# A nanobody interface with a bacterial DUF4286 family protein

Target, a DUF4286 family protein from bacteria: MVFYEVSVEVRADLATAFEQYMRDKHLPEIMATGCFVAIRFDQATETLYRTCYQAETLEDYDRYLSEHAADMRFDFMQHFPEGCTPSRLVFNELFTLKRVEKTDEKFF

Starting nanobody, numbered sequentially like the target: QVQLVESGGGLVQVGGSLRLSCVVSGSDFSRSDIGWYRQAPGKRREMVADILSDGDTIYAGSVKGRFTISRDNAKKTSYLQMNNVKPEDTGVYYCRLDSGRPYWGQGTQVTVSS

Predicted starting complex, target first:
């Protein structure tokens, strides 16, 4: 798994419009590219947001960069030319731990 | 009008280094994102690296750790430093400027030989 993390500090007067844009347009359109298996949108403070894009492989992430990323950034900048400060990190998954779901075992 | 002129392409041996330059005129370069793409024969054009107007950088996984993108806003120029080059780095390299719309250079050939 490859995780592409984008954090955005948003000017307070833009926060409502930013959330609406992310929910209704930007993230759905990125999901529709087929490059990511999951997208999570989180909030840390009233003005600090994070989107985590989960790609199954590095090749899927590279395909997003080559075919879609510039257009998606262009659309973002048309809606928010000022007042949003993004930062980006890319992580390769080392491991994950999950609570094991118990299978229903029957008695004889 | 917006013009992009690439230079620095040529022949380089495997494991070698090469630096590409893209000089931009006719735009507000400092407020624009600029990036490098490449196309090998018979393949689709792929992104290599972007440097955004705020200085943030994005790399394709295939070049991360080997290539470095930079910009000099005073000279309206972007640089792509290519280190430890591989045969798969062979192709035509284009710069792209996003300034109200995308603008492309004519490209510069990079050939990696063994």
């Amino acid at each position: 798994m490859v995780f592409y993390e984008v954090s955005v500090e948003v000017r307070a007067d833009l926060a409502t419009a930013f959330e609406q844009y992310m929910r209704d347009k930007h993230l759905p359109e990125i999901m529709a590219t087929g490059c990511f298996v999951a997208i999570r949108f989180d909030q840390a403070t009233e003005t600090l947001y994070r989107t985590c894009y989960q790609a199954e492989t590095l090749e899927d992430y590279d395909r997003y960069l080559s075919e879609h990323a510039a257009d998606m950034r262009f659309d973002f900048m048309q809606h928010f030319p000022e007042g949003c400060t993004p930062s980006r990190l890319v992580f390769n998954e080392l491991f994950t731990l999950k609570r094991v779901e118990k299978t229903d075992e029957k008695f004889f | 009008q917006v013009q992009l002129v690439e230079s620095g392409g040529g022949l380089v041996q495997v494991g070698g280094s090469l630096r590409l330059s893209c000089v931009v005129s006719g735009s507000d370069f400092s407020r624009s994102d600029i990036g490098w793409y490449r196309q090998a024969p018979g393949k689709r054009r792929e992104m290599v690296a972007d440097i955004l107007s705020d200085g943030d950088t994005i790399y394709a996984g295939s070049v991360k750790g080997r290539f470095t993108i930079s910009r000099d806003n005073a000279k309206k120029t972007s640089y792509l430093q290519m280190n430890n080059v591989k045969p798969e780095d062979t192709g035509v390299y284009y710069c792209r400027l996003d300034s109200g719309r995308p603008y492309w250079g004519q490209g510069t050939q990079v050939t990696v030989s063994s």

All structures here were computed, and the binding outcomes are predictions drawn from them, not measurements.

## CDR2 and the target's arginines

The first round changed the binder from L to D at position 52 and D to N at position 56, a variant predicted to be affinity-lowering. In CDR2, L52 had rested against target R73, and D56 had formed a salt bridge with target R88. The variant could not be placed reliably, perhaps because it gave up both a nonpolar contact and a charge pair.

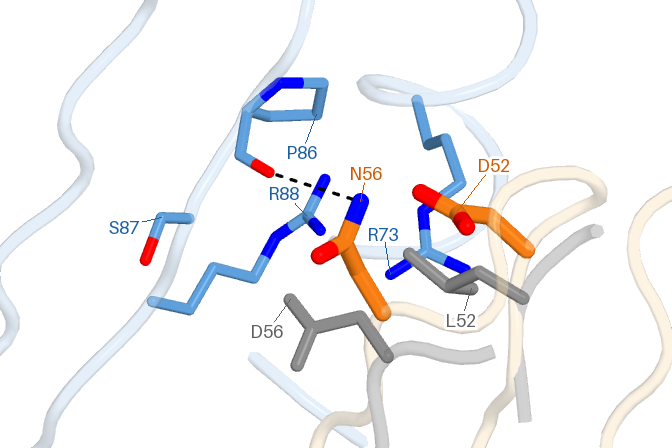
L to D at position 52 and D to N at position 56 near target R73 and R88, with old side chains gray, new ones orange and target residues blue. Only one of the repeated predictions is pictured each time, with dashes for its possible hydrogen bonds; the text goes by what most predictions agree on, which may be fewer bonds.

The second round returned to the starting design, with L to I at position 52 and R to Q at position 96. By comparison, this binder showed a predicted loss of affinity. No dependable complex emerged. Isoleucine remains nonpolar, but neutral glutamine cannot reproduce the salt bridge from R96, in CDR3, to target D71.

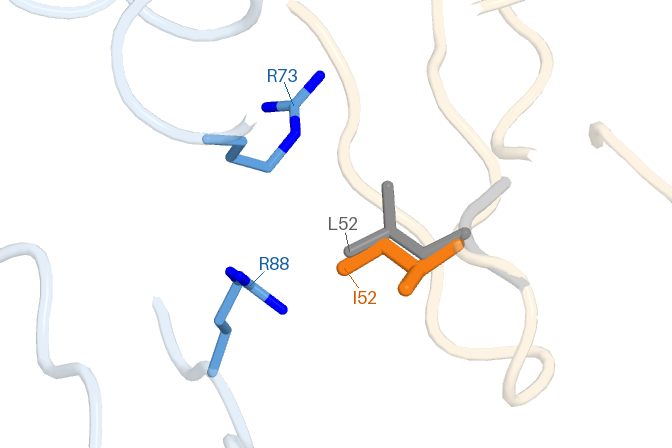
L to I at position 52, overlaid on the earlier pose, with target R73 and R88.

Once R to D at position 31, I to V at position 34, L to D at position 52 and G to P at position 100 were introduced, the predicted interaction weakened. The binding geometry became uncertain. Of the replaced residues, only L52 had made a substantial contact, so placing aspartate near target R73 had again offered no evident reward.

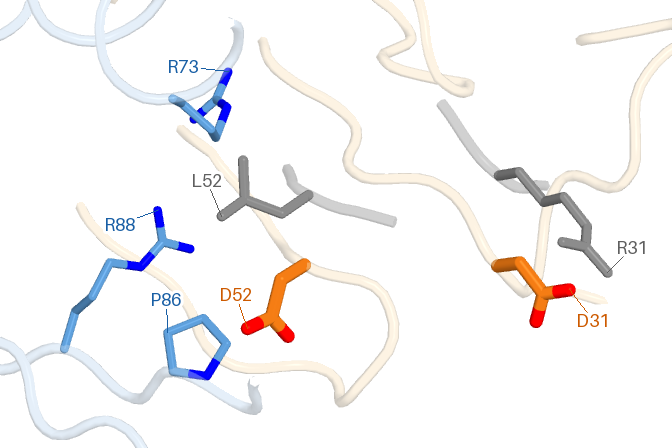
L to D at position 52 and R to D at position 31, with target R73, P86 and R88.

The next variant combined L to Y at position 52, D to W at position 56, G to S at position 100 and R to K at position 101. It was predicted to be affinity-enhancing and became the best design so far. Y52 lay against target R73 and R88, while W56 traded a salt bridge for packing against target R88 and V90. Aromatic faces suit arginine's flat, charged group, which may have helped. The binder also shifted: its S53 and D54 engaged target R73, while its D50 and R44 lost salt bridges to target R73 and E67, respectively.

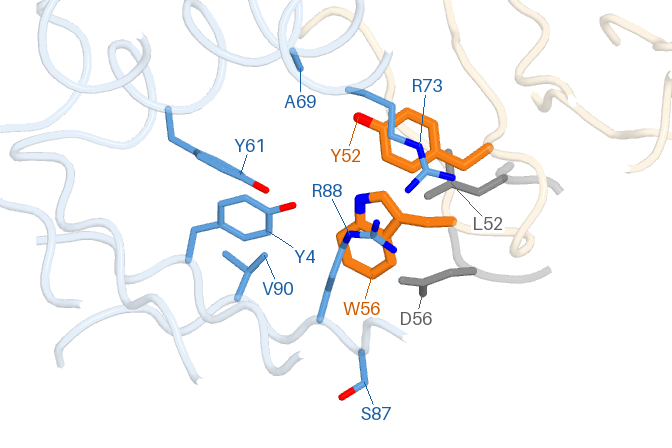
L to Y at position 52 and D to W at position 56, with target R73, R88 and V90.

## CDR3 and the surface around target F74

Relative to this new design, the binder carrying S to T at position 53, D to K at position 54, D to E at position 98 and S to Y at position 99 showed a large predicted loss of affinity. It had no convincing placement. D54 had paired with target R73 and R88, which would probably repel lysine. The hydrogen bonds of S53 and S99, to target R73 and Q78, and D98's contact with target F74 were also at stake.

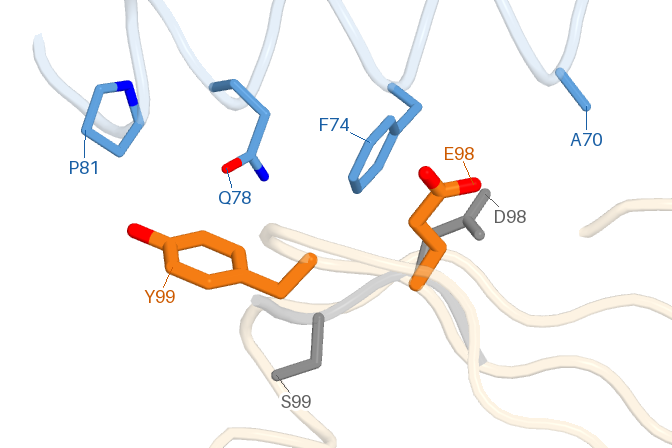
S to Y at position 99 and D to E at position 98, overlaid on the earlier pose, with target F74 and Q78.

With Y to L at position 52, W to D at position 56, D to S at position 98 and S to G at position 99, the predicted interaction strengthened, and this became the best design so far. The binder shifted again. D56 regained its salt bridge with target R88, framework R44 paired with target E67, and framework Y37 and M47 engaged target S66. The smaller S98 and G99 only brushed target F74. With CDR2 back to its original sequence, the advantage over the start lay in the CDR3 mutations at positions 98 to 101, taken together.

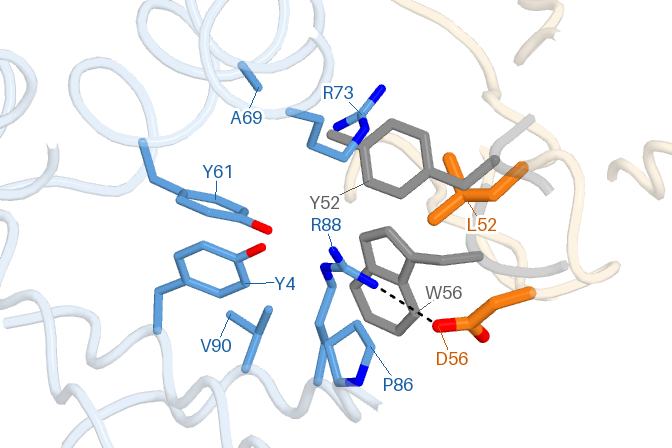
Y to L at position 52 and W to D at position 56, with target R73, R88 and V90.

## The loops around target R73

The variant with R to S at position 31 and D to G at position 33, both in CDR1, was predicted to be strongly affinity-lowering and was set aside. It settled in a different orientation, without D33's salt bridge to target R73. R31 had made no lasting contact, but the round could not separate the two mutations.

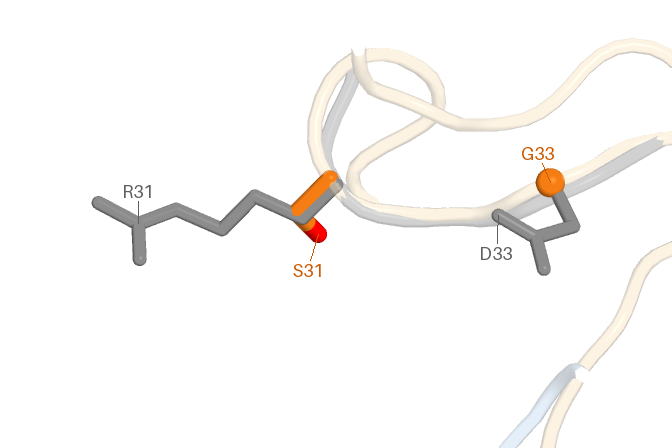
D to G at position 33 and R to S at position 31, with the old binder overlaid on the new pose.

Against the best design so far, the binder carrying L to I at position 52, D to Q at position 56, Y to W at position 59 and R to K at position 96 showed a steep predicted loss of affinity. Its position on the target was unresolved. Glutamine removed the charge facing target R88, and lysine may have paired less well than arginine with target D71.

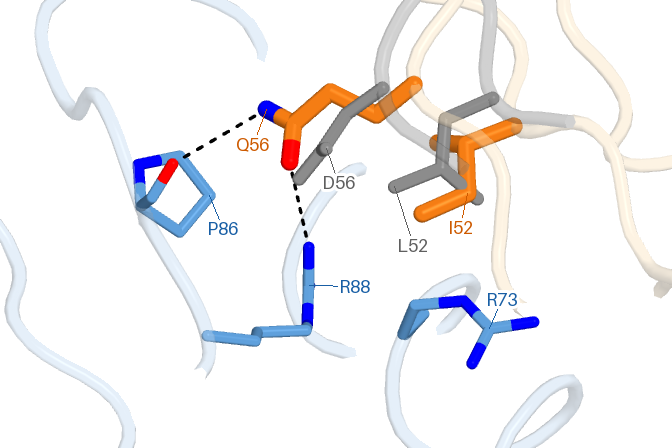
D to Q at position 56 and L to I at position 52, with target R73 and R88.

Once D to S at position 50 and G to R at position 99 were introduced, the predicted interaction weakened greatly. No credible complex formed. Serine could not maintain D50's salt bridge with target R73, and arginine may have crowded the place where G99 skimmed target F74.

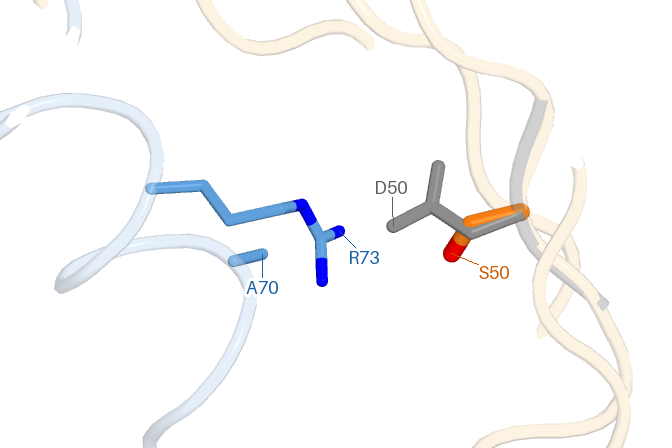
D to S at position 50, overlaid on the earlier pose, with target A70 and R73.

The pairing of I to F at position 58 with P to A at position 102 was predicted to be strongly affinity-lowering. I58 had sat against target R73 and R88, whereas F58 touched target Y4, L65 and R88, and binder D54 gained a salt bridge to target R88. Position 102 stayed clear of the target. The contacts did not readily explain the loss, although position 58's separation from target R73 may have mattered.

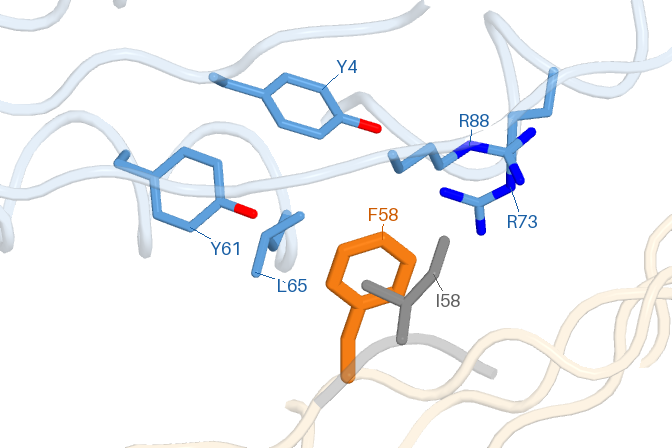
I to F at position 58, with target Y4, L65, R73 and R88.

## CDR1 and target F74 and M77

Compared with the best design so far, the binder carrying S to E at position 32 and D to G at position 33 showed a large predicted gain in affinity, and both mutations were kept. The salt bridge from D33 to target R73 disappeared, and E32 and G33 merely grazed target F74. However, binder D50 gained a backbone hydrogen bond with target R73, and binder L52 and S53 reached target M77. Removing a side chain may have let CDR2 settle closer. The same glycine had fared badly alongside S31, so its context evidently mattered.

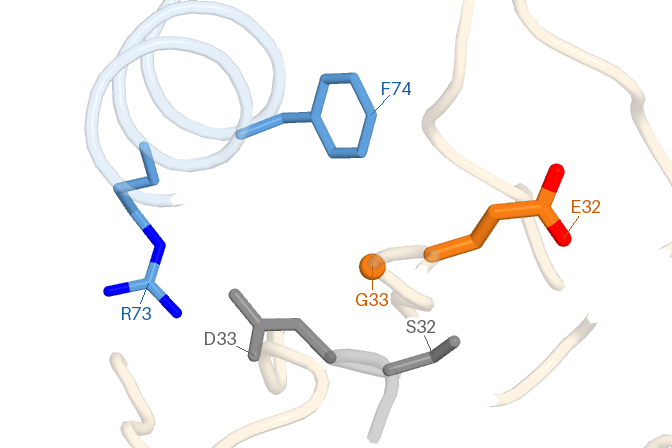
D to G at position 33 and S to E at position 32, with target R73 and F74.

After R to S at position 31 and S to P at position 100 were introduced, the predicted interaction weakened sharply. The binder reoriented, R31's light contacts with target F74 and M77 vanished, and position 100 moved from target F74 toward S66 and E67. Proline's backbone constraint or the missing arginine could have been responsible.

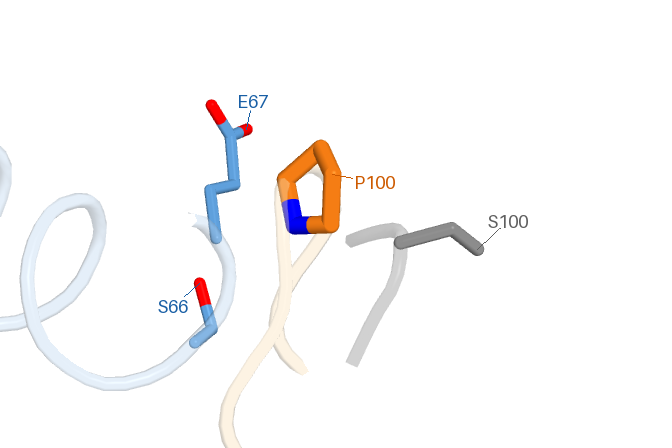
S to P at position 100, with the old binder overlaid on the new pose near target S66 and E67.

## Position 50 and the surrounding loops

The variant with D to Y at position 50, L to G at position 52, S to A at position 53 and S to G at position 98 was predicted to be strongly affinity-lowering. It could not be docked with confidence. The mutations removed a charge partner for target R73 and trimmed side chains covering target M77 and F74, any of which could have been costly.

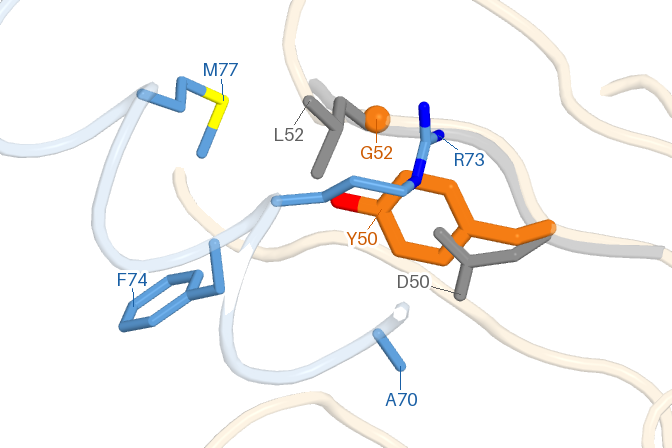
D to Y at position 50 and L to G at position 52, overlaid on the earlier pose, with target R73, F74 and M77.

Next to the best design so far, the binder carrying D to W at position 50 and Y to M at position 59 showed a large predicted loss of affinity. Its placement was again uncertain. Y59 had only skimmed target L65, so replacing the small acid facing target R73 with a bulky ring was the likelier cause.

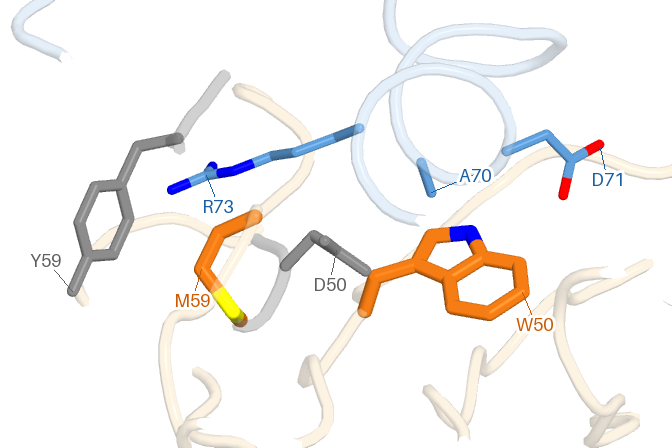
D to W at position 50 and Y to M at position 59, with target A70, D71 and R73.

With L to I at position 52, S to N at position 53, I to V at position 58 and Y to W at position 59, the predicted interaction weakened. The first three positions kept their target partners, but W59 lost touch with target L65, and binder D50 lost its backbone hydrogen bond with target R73. Side-chain shape apparently mattered even where the partners stayed the same.

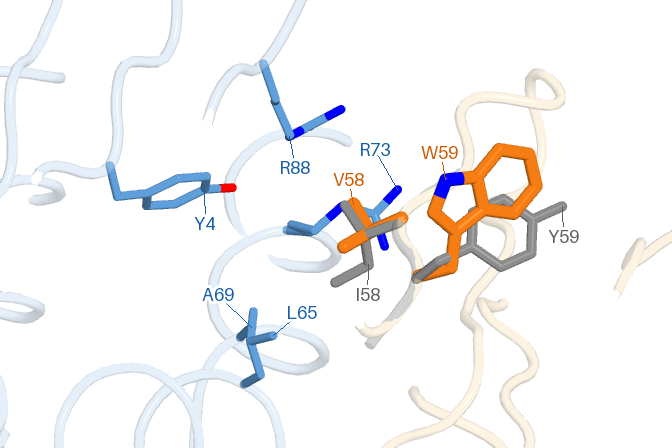
I to V at position 58 and Y to W at position 59, with target L65, R73 and R88.

The combination of R to S at position 31 and K to R at position 101 was predicted to be strongly affinity-lowering. Position 101 kept its charge and made no lasting contact either way. All three variants with S31 had reoriented, suggesting that R31 helped set the binding geometry despite its sparse contacts.

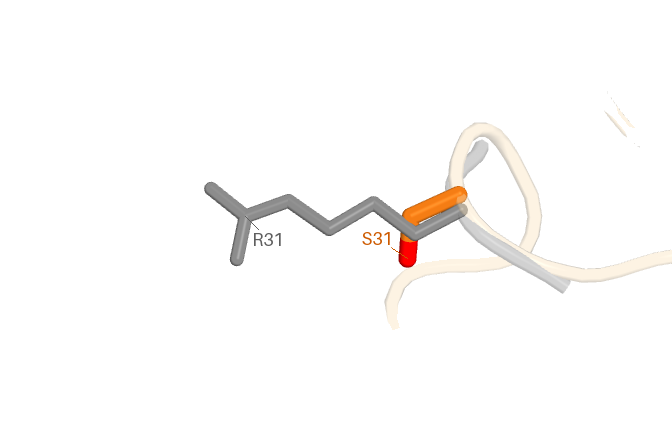
R to S at position 31, with the old binder overlaid on the new pose.

In comparison to the best design so far, the binder carrying D to E at position 50, S to T at position 53, I to L at position 58 and S to G at position 98 showed a large predicted loss of affinity. No reliable arrangement was found. Glutamate preserved the charge facing target R73, so its extra length, or the altered shapes against target M77, R88 and F74, may have spoiled the fit.

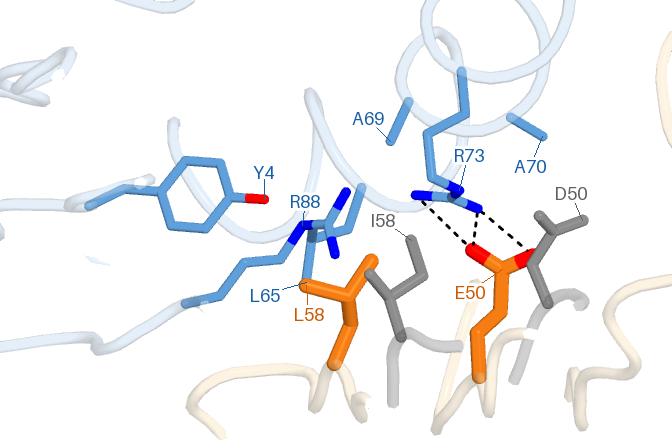
I to L at position 58 and D to E at position 50, with target A70, R73 and R88.

## The interface as a whole

The best design overall came from the eleventh round. It differed from the start by E32, G33, S98, G99, S100 and K101, and was predicted to bind far more strongly, in a confidently modeled complex.

Final nanobody: QVQLVESGGGLVQVGGSLRLSCVVSGSDFSREGIGWYRQAPGKRREMVADILSDGDTIYAGSVKGRFTISRDNAKKTSYLQMNNVKPEDTGVYYCRLSGSKPYWGQGTQVTVSS

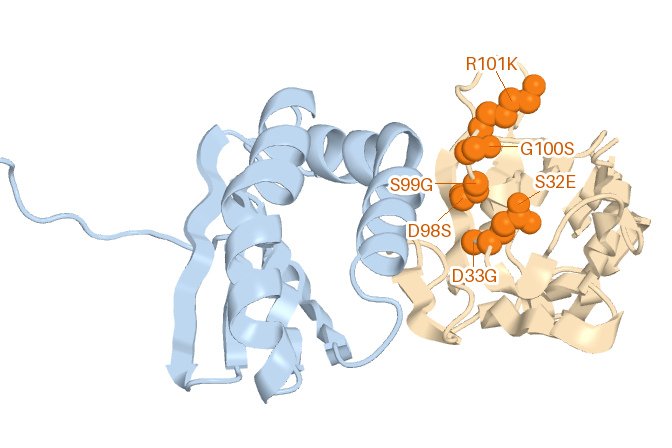
The final complex, with the target pale blue, the binder pale orange and side chains that differ from the start as orange spheres.

The predictions favored a binder organized around target R73 and R88, with short acids at positions 50 and 56 and aliphatic L52 and I58 alongside. Aromatics at positions 52 and 56 were accommodated in a shifted pose, but that design was overtaken. Binder L52 and S53 covered target M77, and small S98 met target F74. Binder R96 and R44 answered the negative charges of target D71 and E67, while framework Y37 and M47 held the patch at target L65 and S66.

In CDR1, the predictions favored E32 and G33 with R31 retained. They disfavored variants that replaced D50 or R96, put serine at position 31, enlarged position 58 to phenylalanine or placed proline at position 100. Since mutations always came in groups, these preferences are inferences about combinations, with no single residue's effect established.